This site on the penicillinase repressor posed a mixed chemical problem. Hydrophobic side chains lay among acidic residues and lysines, spread over helices and loops, so a binder had to cover nonpolar surface while accommodating charges of both signs.

Target sequence: MKPIKTKVTPDQIMALEKLMEQLVDFKPTAISNKVVKSVLEDVADKIHVRYRKIIKSADLFNAKKTIGLELKYHEAASMHTFIQMSLPNIPKEEKAYNDLFKLSNDLHQKLI

Starting antibody Fv: VH: EVQLVESGGGLIQPGGSLRLSCAASGLKYNWDKMSWVRQAPGKGLEWVSVINAYGNSAYADSVKGRFTISRDNSKNTLYLQMNSLRAEDTAVYYCARGSTALNSWGQGTLVTVSS VL: DIQMTQSPSSLSASVGDRVTITCQASQDIDNVLNWYQQKPGKAPKLLIYDASSLYTGVPSRFSGSGSGTDFTFTISSLQPEDIATYYCQQSLTAPYTFGQGTRLEIK

The two are predicted to dock like this:
Amino acid sequence: MKPIKTKVTPDQIMALEKLMEQLVDFKPTAISNKVVKSVLEDVADKIHVRYRKIIKSADLFNAKKTIGLELKYHEAASMHTFIQMSLPNIPKEEKAYNDLFKLSNDLHQKLI
Amino acid sequence: EVQLVESGGGLIQPGGSLRLSCAASGLKYNWDKMSWVRQAPGKGLEWVSVINAYGNSAYADSVKGRFTISRDNSKNTLYLQMNSLRAEDTAVYYCARGSTALNSWGQGTLVTVSS
Amino acid sequence: DIQMTQSPSSLSASVGDRVTITCQASQDIDNVLNWYQQKPGKAPKLLIYDASSLYTGVPSRFSGSGSGTDFTFTISSLQPEDIATYYCQQSLTAPYTFGQGTRLEIK
Repeated sequence: MKPIKTKVTPDQIMALEKLMEQLVDFKPTAISNKVVKSVLEDVADKIHVRYRKIIKSADLFNAKKTIGLELKYHEAASMHTFIQMSLPNIPKEEKAYNDLFKLSNDLHQKLI
Repeated sequence: EVQLVESGGGLIQPGGSLRLSCAASGLKYNWDKMSWVRQAPGKGLEWVSVINAYGNSAYADSVKGRFTISRDNSKNTLYLQMNSLRAEDTAVYYCARGSTALNSWGQGTLVTVSS
Repeated sequence: DIQMTQSPSSLSASVGDRVTITCQASQDIDNVLNWYQQKPGKAPKLLIYDASSLYTGVPSRFSGSGSGTDFTFTISSLQPEDIATYYCQQSLTAPYTFGQGTRLEIK
């Protein structure tokens, strides 16, 4: 499968970082969701590396600057699944909802 | 509904220090950015500082190295430590919440720096 | 840093008039511009974000337009309660600078 390439804003990478912190509390029972958790525990390291790179740049507080995020197909699929599971728990008026919603749509378009 | 209440303002001599606090209530989540904005008497709004949910911050050049923004997410409280105060720091200091736009504001607290 | 210049600095208009305030950024800020209203002795209040999006609960007589460097704020029919100072702010990149403000009075 070809890698999935997406561009994320600093606010999107921050929302992803917060979301990956929630993996410790994700206690799936279905095998498919256990796979999602297992995959995303490795993806969390990629997200953290990207966050650290943004912190070192002047772009952290730039609303429109983007950085590349490259995911294997199964990593992107697992990320999309976990974002979709998480969105109902985020108030729609929070900016993080919109940041994650937009990313979820981009991942979906690239997965199909 | 989010409510923001500032405190800690007062009269201080040049070179002095103050710590402002902003108590937030009605927050559902603490993922959003918080800012300090100030307004000198009879003047316009001046952005001072912003802090994100992870504690990363940015400052206006006029306050860099003298002011430190911080937040305590467990208390839903924003702080501004102001050191080496100057007469030009005299202003009403507003606490505000929002990432791209400041959609919640406190009432402000007056800081007067005078010899 | 991105400088924000408002015009005019002050204006006087009659109830029912159409009022226009402009804001110019020193660099391209896309649409990442906010408009605030501040009444005397009060904290500012968000009216418009992303250049043209009306914030919740703001009356429809307020509107904004523009992108890039040139932005316009309009009150379609001035009301007595619109006496205030109006500020634009770019929030594309820190420092998130404000315009100098426009003081609006009713004649």

Residues are numbered sequentially along each chain, not by an antibody scheme. All structures and binding effects were computed, not measured. Each design edited the template, meaning the best design so far.

## Design 1

Heavy-chain D32S replaced an aspartate lying near the like-charged target Glu94. The predicted binding verdict was strongly unfavorable. No reliable pose emerged, and the contacts did not explain why removing an apparent repulsion hurt.

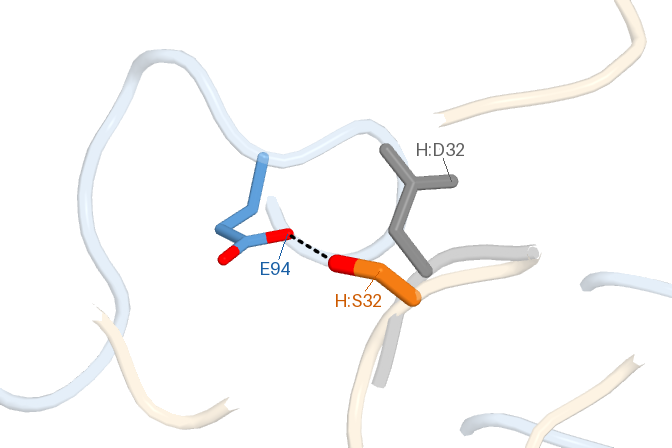
Heavy-chain D32S beside target Glu94, with the old side chain gray, the new one orange and the target blue. The close-ups each come from a single predicted structure, whose polar contacts are dashed; the discussion ignores those that don't recur across predictions.

## Design 2

Heavy-chain N52I came with light-chain D30L/Y96W. Asn52 had rested against target Met14, Asp30 had grazed target Lys64, and Tyr96 had hydrogen-bonded to the backbone of target Phe61. The computed verdict was a large loss. The binder could not be placed with confidence, and no single edit could be blamed.

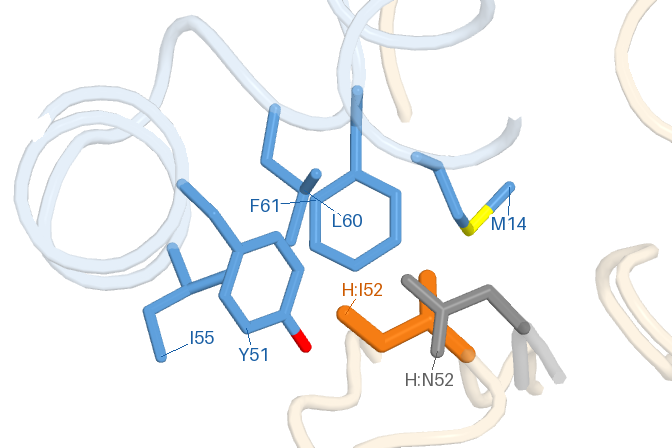
Heavy-chain N52I near target Met14, Tyr51 and Phe61.

## Design 3

Heavy-chain K33F replaced a lysine that formed a salt bridge with target Asp11 and leaned on target Phe61. The binder was predicted to underperform the template badly. Phe33 met target Met14, Leu60 and Phe61, but the pose shifted, costing heavy-chain Lys28 and Trp31 some contacts. Leaving Asp11 without its polar partner probably contributed.

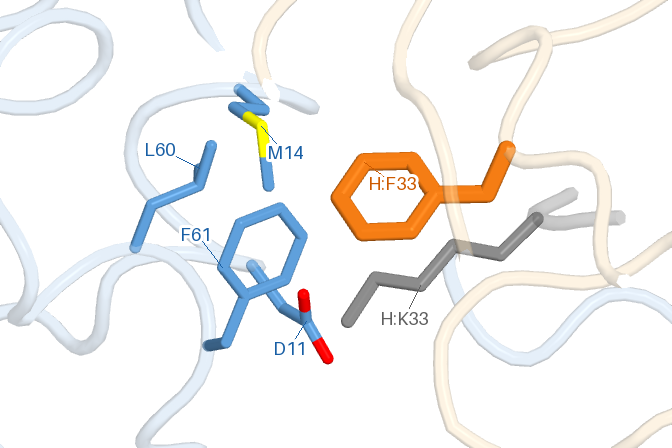
Heavy-chain K33F among target Asp11, Met14, Leu60 and Phe61.

## Design 4

Heavy-chain D32S/Y54F came with light-chain L92D. Asp32 had sat near target Glu94, and Tyr54 had covered a helical patch, hydrogen-bonding to target Glu21. Leu92 had touched target Lys64 and shared a backbone hydrogen bond with target Ala63. Predicted binding went down sharply. No dependable pose was found, as with D32S alone, so little was learned about the other edits.

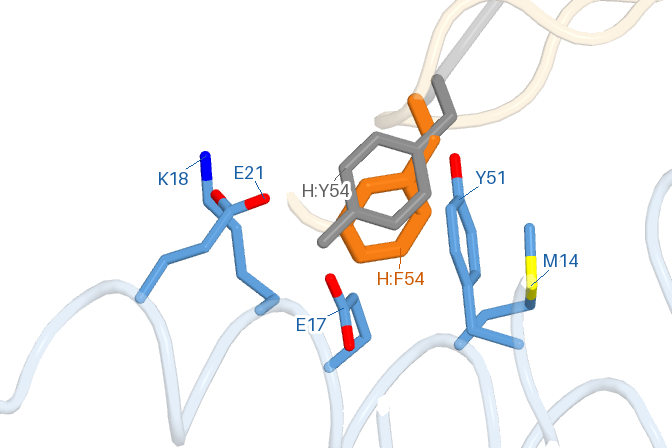
Heavy-chain Y54F with target Met14, Lys18, Glu21 and Tyr51.

## Design 5

Heavy-chain A53G/N56T came with light-chain V32I. Ala53 had brushed target Lys18, Asn56 had hydrogen-bonded to target Tyr51 while contacting Ile55 and Leu60, and Val32 had met target Lys64. The modelled verdict on binding was strongly unfavorable. The pose was uncertain, and the edits' effects could not be separated.

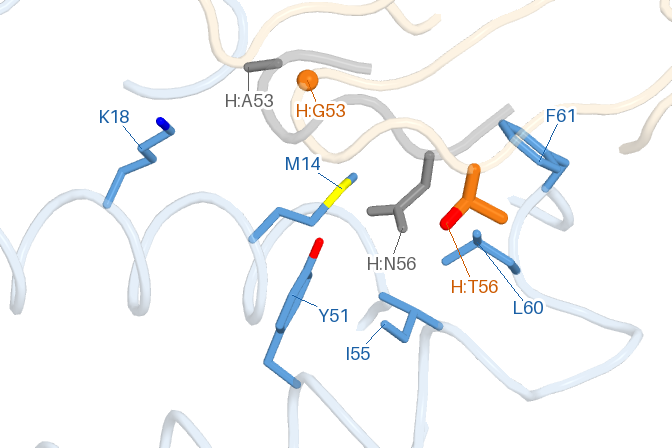
Heavy-chain A53G/N56T near target Lys18, Tyr51, Ile55 and Leu60.

## Design 6

Heavy-chain K33W replaced the lysine paired with target Asp11. The verdict was a predicted loss. Trp33 kept contact with target Phe61 but not Asp11, a likely reason, and heavy-chain Tyr29 and Trp31 lost contacts along target Asn89 to Pro91. A new salt bridge between light-chain Asp30 and target Lys64 evidently did not compensate.

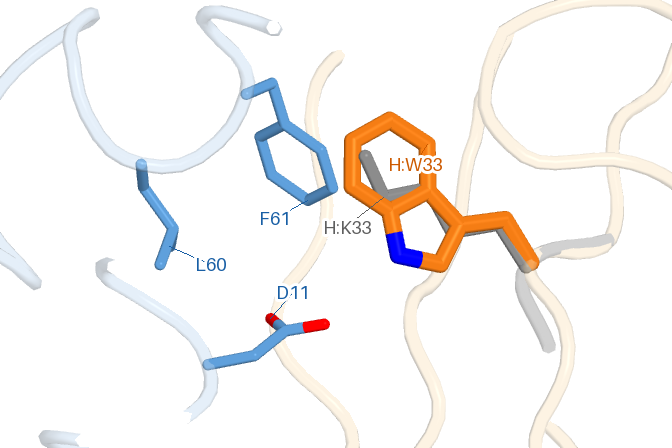
Heavy-chain K33W near target Asp11, Leu60 and Phe61, with the old binder laid onto the new pose.

## Design 7

Light-chain A94R changed an alanine that shared a backbone hydrogen bond with target Phe61. In the prediction, the binder fell far short of the template. It had no trustworthy pose; arginine may have been too bulky where the two backbones met.

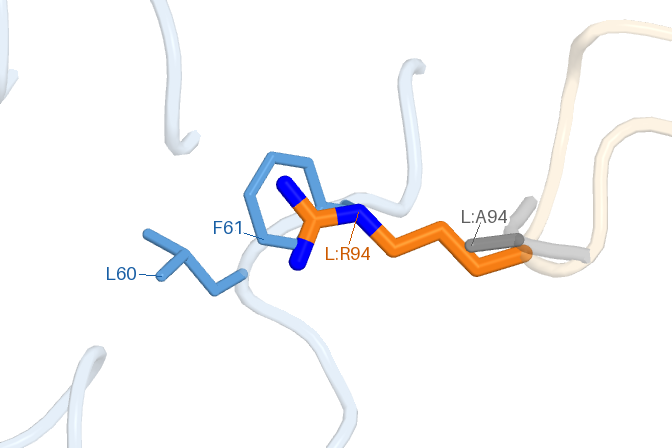
Light-chain A94R laid onto the earlier pose, beside target Leu60 and Phe61.

## Design 8

Heavy-chain V50T changed a valine nestled against target Phe61. Computed binding went down. Thr50 hardly reached the ring, and heavy-chain Lys28 lost contact with target Pro91. Since threonine resembles valine in shape, its polar hydroxyl was the likely problem.

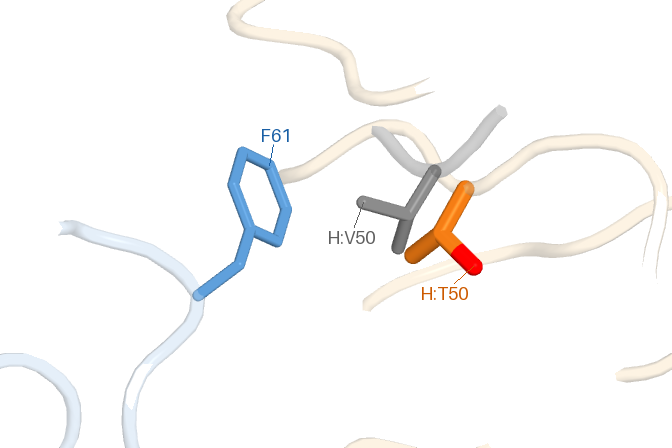
Heavy-chain V50T beside target Phe61.

## Design 9

Heavy-chain Y54F, now alone, removed the hydroxyl that bonded to target Glu21. The ring had lain against target Met14, Glu17, Lys18, Glu21 and Tyr51. The predicted binding verdict was favorable, and this design became the template. Phe54 kept all those neighbors, and heavy-chain Trp31 reached target Gln22. The hydrogen bond may not have repaid the cost of stripping water from its partners.

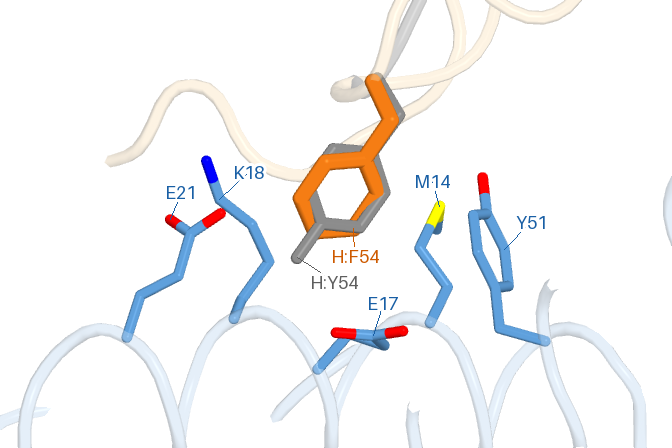
Heavy-chain Y54F among target Met14, Glu17, Lys18, Glu21 and Tyr51.

## Design 10

Heavy-chain K28T changed a lysine that had no persistent target contact in this template. The computed result was a large loss. Thr28 skimmed target Pro91, and a hydrogen bond between heavy-chain Asn52 and target Tyr51 disappeared. These small changes did not readily explain so steep a drop.

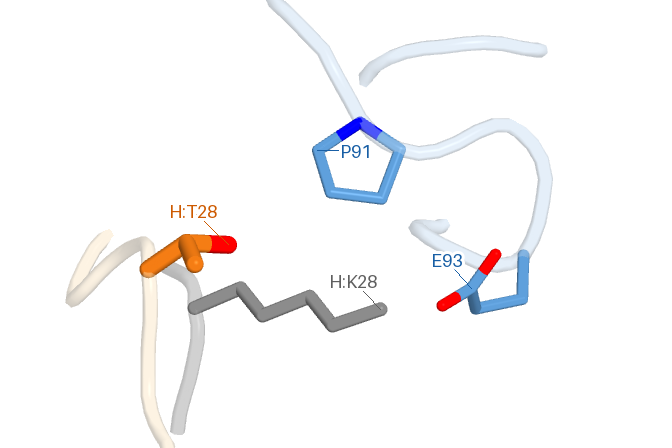
Heavy-chain K28T near target Pro91 and Glu93.

## Design 11

Heavy-chain K33Y replaced the lysine contacting target Asp11 and Phe61. The binder was predicted to underperform the template. Tyr33 hydrogen-bonded to Asp11 and lay against it, Met14 and Phe61. Here a neutral hydroxyl apparently did not make up for the salt bridge.

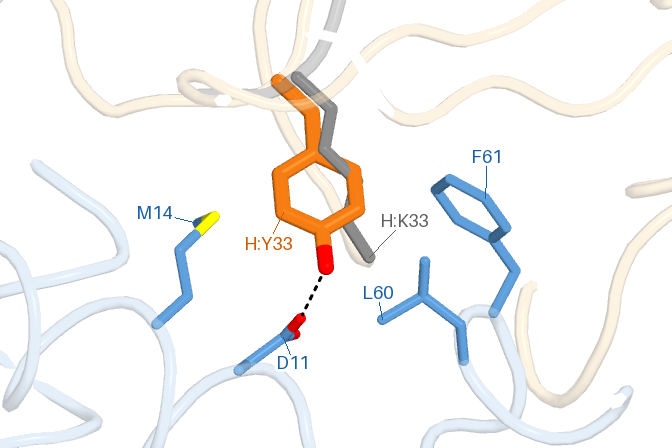
Heavy-chain K33Y among target Asp11, Met14, Leu60 and Phe61.

## Design 12

Heavy-chain D32S/K33Y came with light-chain T93I. Asp32 had faced target Glu94, Lys33 had engaged target Asp11 and Phe61, and Thr93 had touched target Asn62. Predicted binding went up, and all three edits entered the template.

Ser32 hydrogen-bonded to Glu94. Tyr33 bonded to Asp11 but now rested on target Lys95 rather than Met14 and Phe61, while Ile93 met target Asn62 and Lys64. Heavy-chain Tyr29 left the target's Asn89 to Pro91 stretch, where heavy-chain Lys28 took over its hydrogen bond. Heavy-chain Asn30 and Asn52 gained contacts with target Lys18 and Phe61, respectively.

D32S and K33Y had each lost alone, so these neighbors may have cooperated to reseat their loop. However, T93I was never isolated, and no edit could take sole credit.

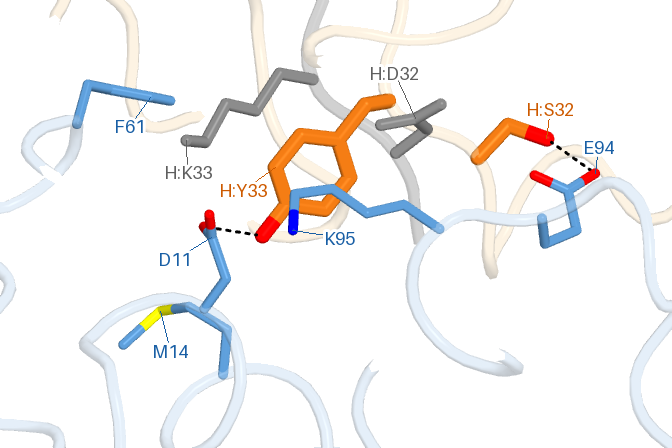
Heavy-chain D32S/K33Y with target Asp11, Glu94 and Lys95.

## Design 13

Heavy-chain Y33N came with light-chain D50F/L92H. Tyr33 had engaged target Asp11 and Lys95, Asp50 had grazed target Lys102, and Leu92 had contacted target Ala63 and Lys64. The modelled binding verdict was strongly unfavorable. No convincing pose remained. Asparagine may have been too short to reach Asp11, though either light-chain edit could also have been responsible.

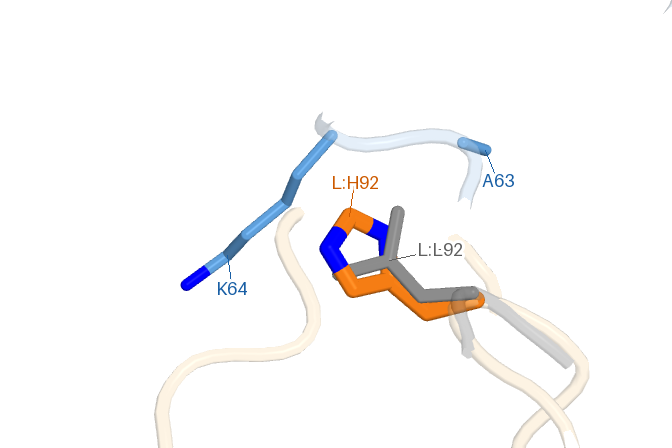
Light-chain L92H laid onto the earlier pose, beside target Ala63 and Lys64.

## Design 14

Light-chain Y55F changed a tyrosine in marginal contact with target Glu93. The computed verdict was neutral, and the template stayed unchanged. Phe55 made no lasting contact, suggesting that the hydroxyl mattered little at this edge.

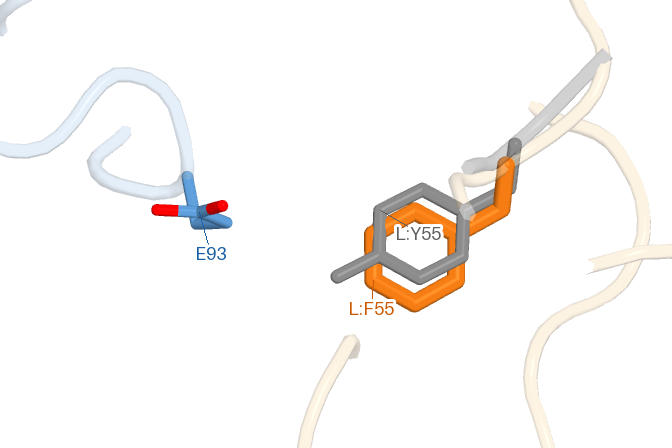
Light-chain Y55F near target Glu93.

## Design 15

Heavy-chain A53V enlarged an alanine that only just reached target Lys18. The binder was predicted to outperform the template, and it took that role. Val53 sat against Lys18, probably because its extra methyl groups could cover the lysine's hydrocarbon stem.

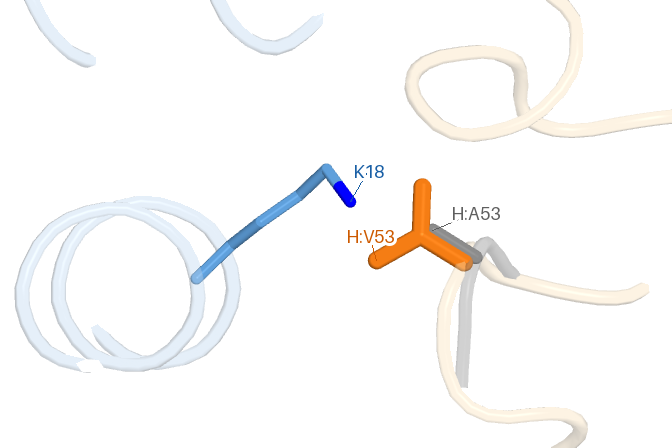
Heavy-chain A53V beside target Lys18.

## Design 16

Heavy-chain S99A changed a serine that lightly touched target Lys95. Predicted binding stayed about level, and the edit was not kept. Ala99 had no consistent contact, so the hydroxyl seemed dispensable. Target Lys64 traded a hydrogen bond from the light-chain Asp28 backbone for a salt bridge with light-chain Asp30.

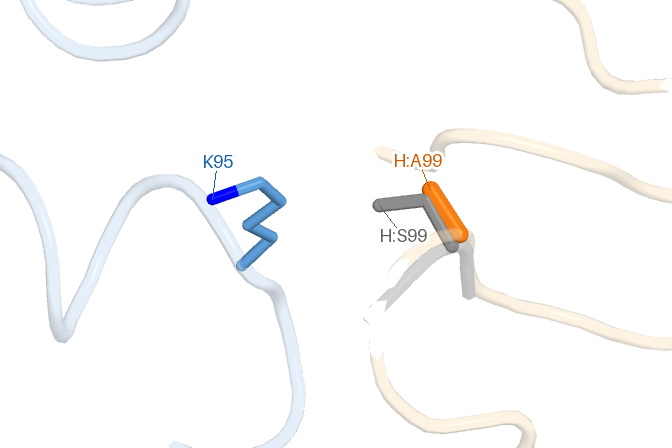
Heavy-chain S99A near target Lys95.

## What the predictions favored

Design 15 was the best overall, with a confidently modelled interface and far better predicted binding than the start. It carried heavy-chain D32S/K33Y/A53V/Y54F and light-chain T93I.

Final sequence: VH: EVQLVESGGGLIQPGGSLRLSCAASGLKYNWSYMSWVRQAPGKGLEWVSVINVFGNSAYADSVKGRFTISRDNSKNTLYLQMNSLRAEDTAVYYCARGSTALNSWGQGTLVTVSS VL: DIQMTQSPSSLSASVGDRVTITCQASQDIDNVLNWYQQKPGKAPKLLIYDASSLYTGVPSRFSGSGSGTDFTFTISSLQPEDIATYYCQQSLIAPYTFGQGTRLEIK

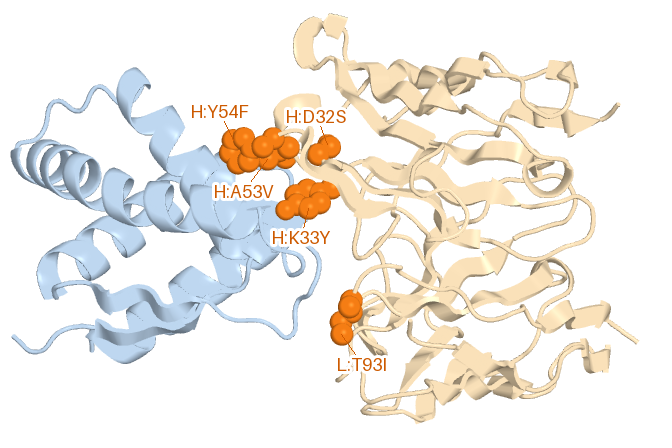
The final complex, with the target pale blue, the binder pale orange and side chains that differ from the start as orange spheres.

On the target helix running through Met14 and Glu21, the predictions favored nonpolar cover, even over charged residues. Heavy-chain Val53 and Phe54 supplied it, each supported by a single edit, with heavy-chain Trp31 alongside.

The target's Phe61 to Lys64 loop was held by heavy-chain Val50, Asn52 and Ala58 around the ring, by light-chain Ile93, and by backbone hydrogen bonds from light-chain Leu92 and Ala94. The predictions favored keeping heavy-chain position 50 nonpolar and avoiding arginine at light-chain position 94.

Target Asp11 and Glu94 had polar partners in the best model: heavy-chain Tyr33 for the former, and heavy-chain Ser32 and Arg97 for the latter. Ser32 and Tyr33 were favored only as a set with light-chain Ile93. The predictions argued against introducing either alone, against phenylalanine or tryptophan at heavy-chain position 33, and against shortening heavy-chain Lys28 to threonine.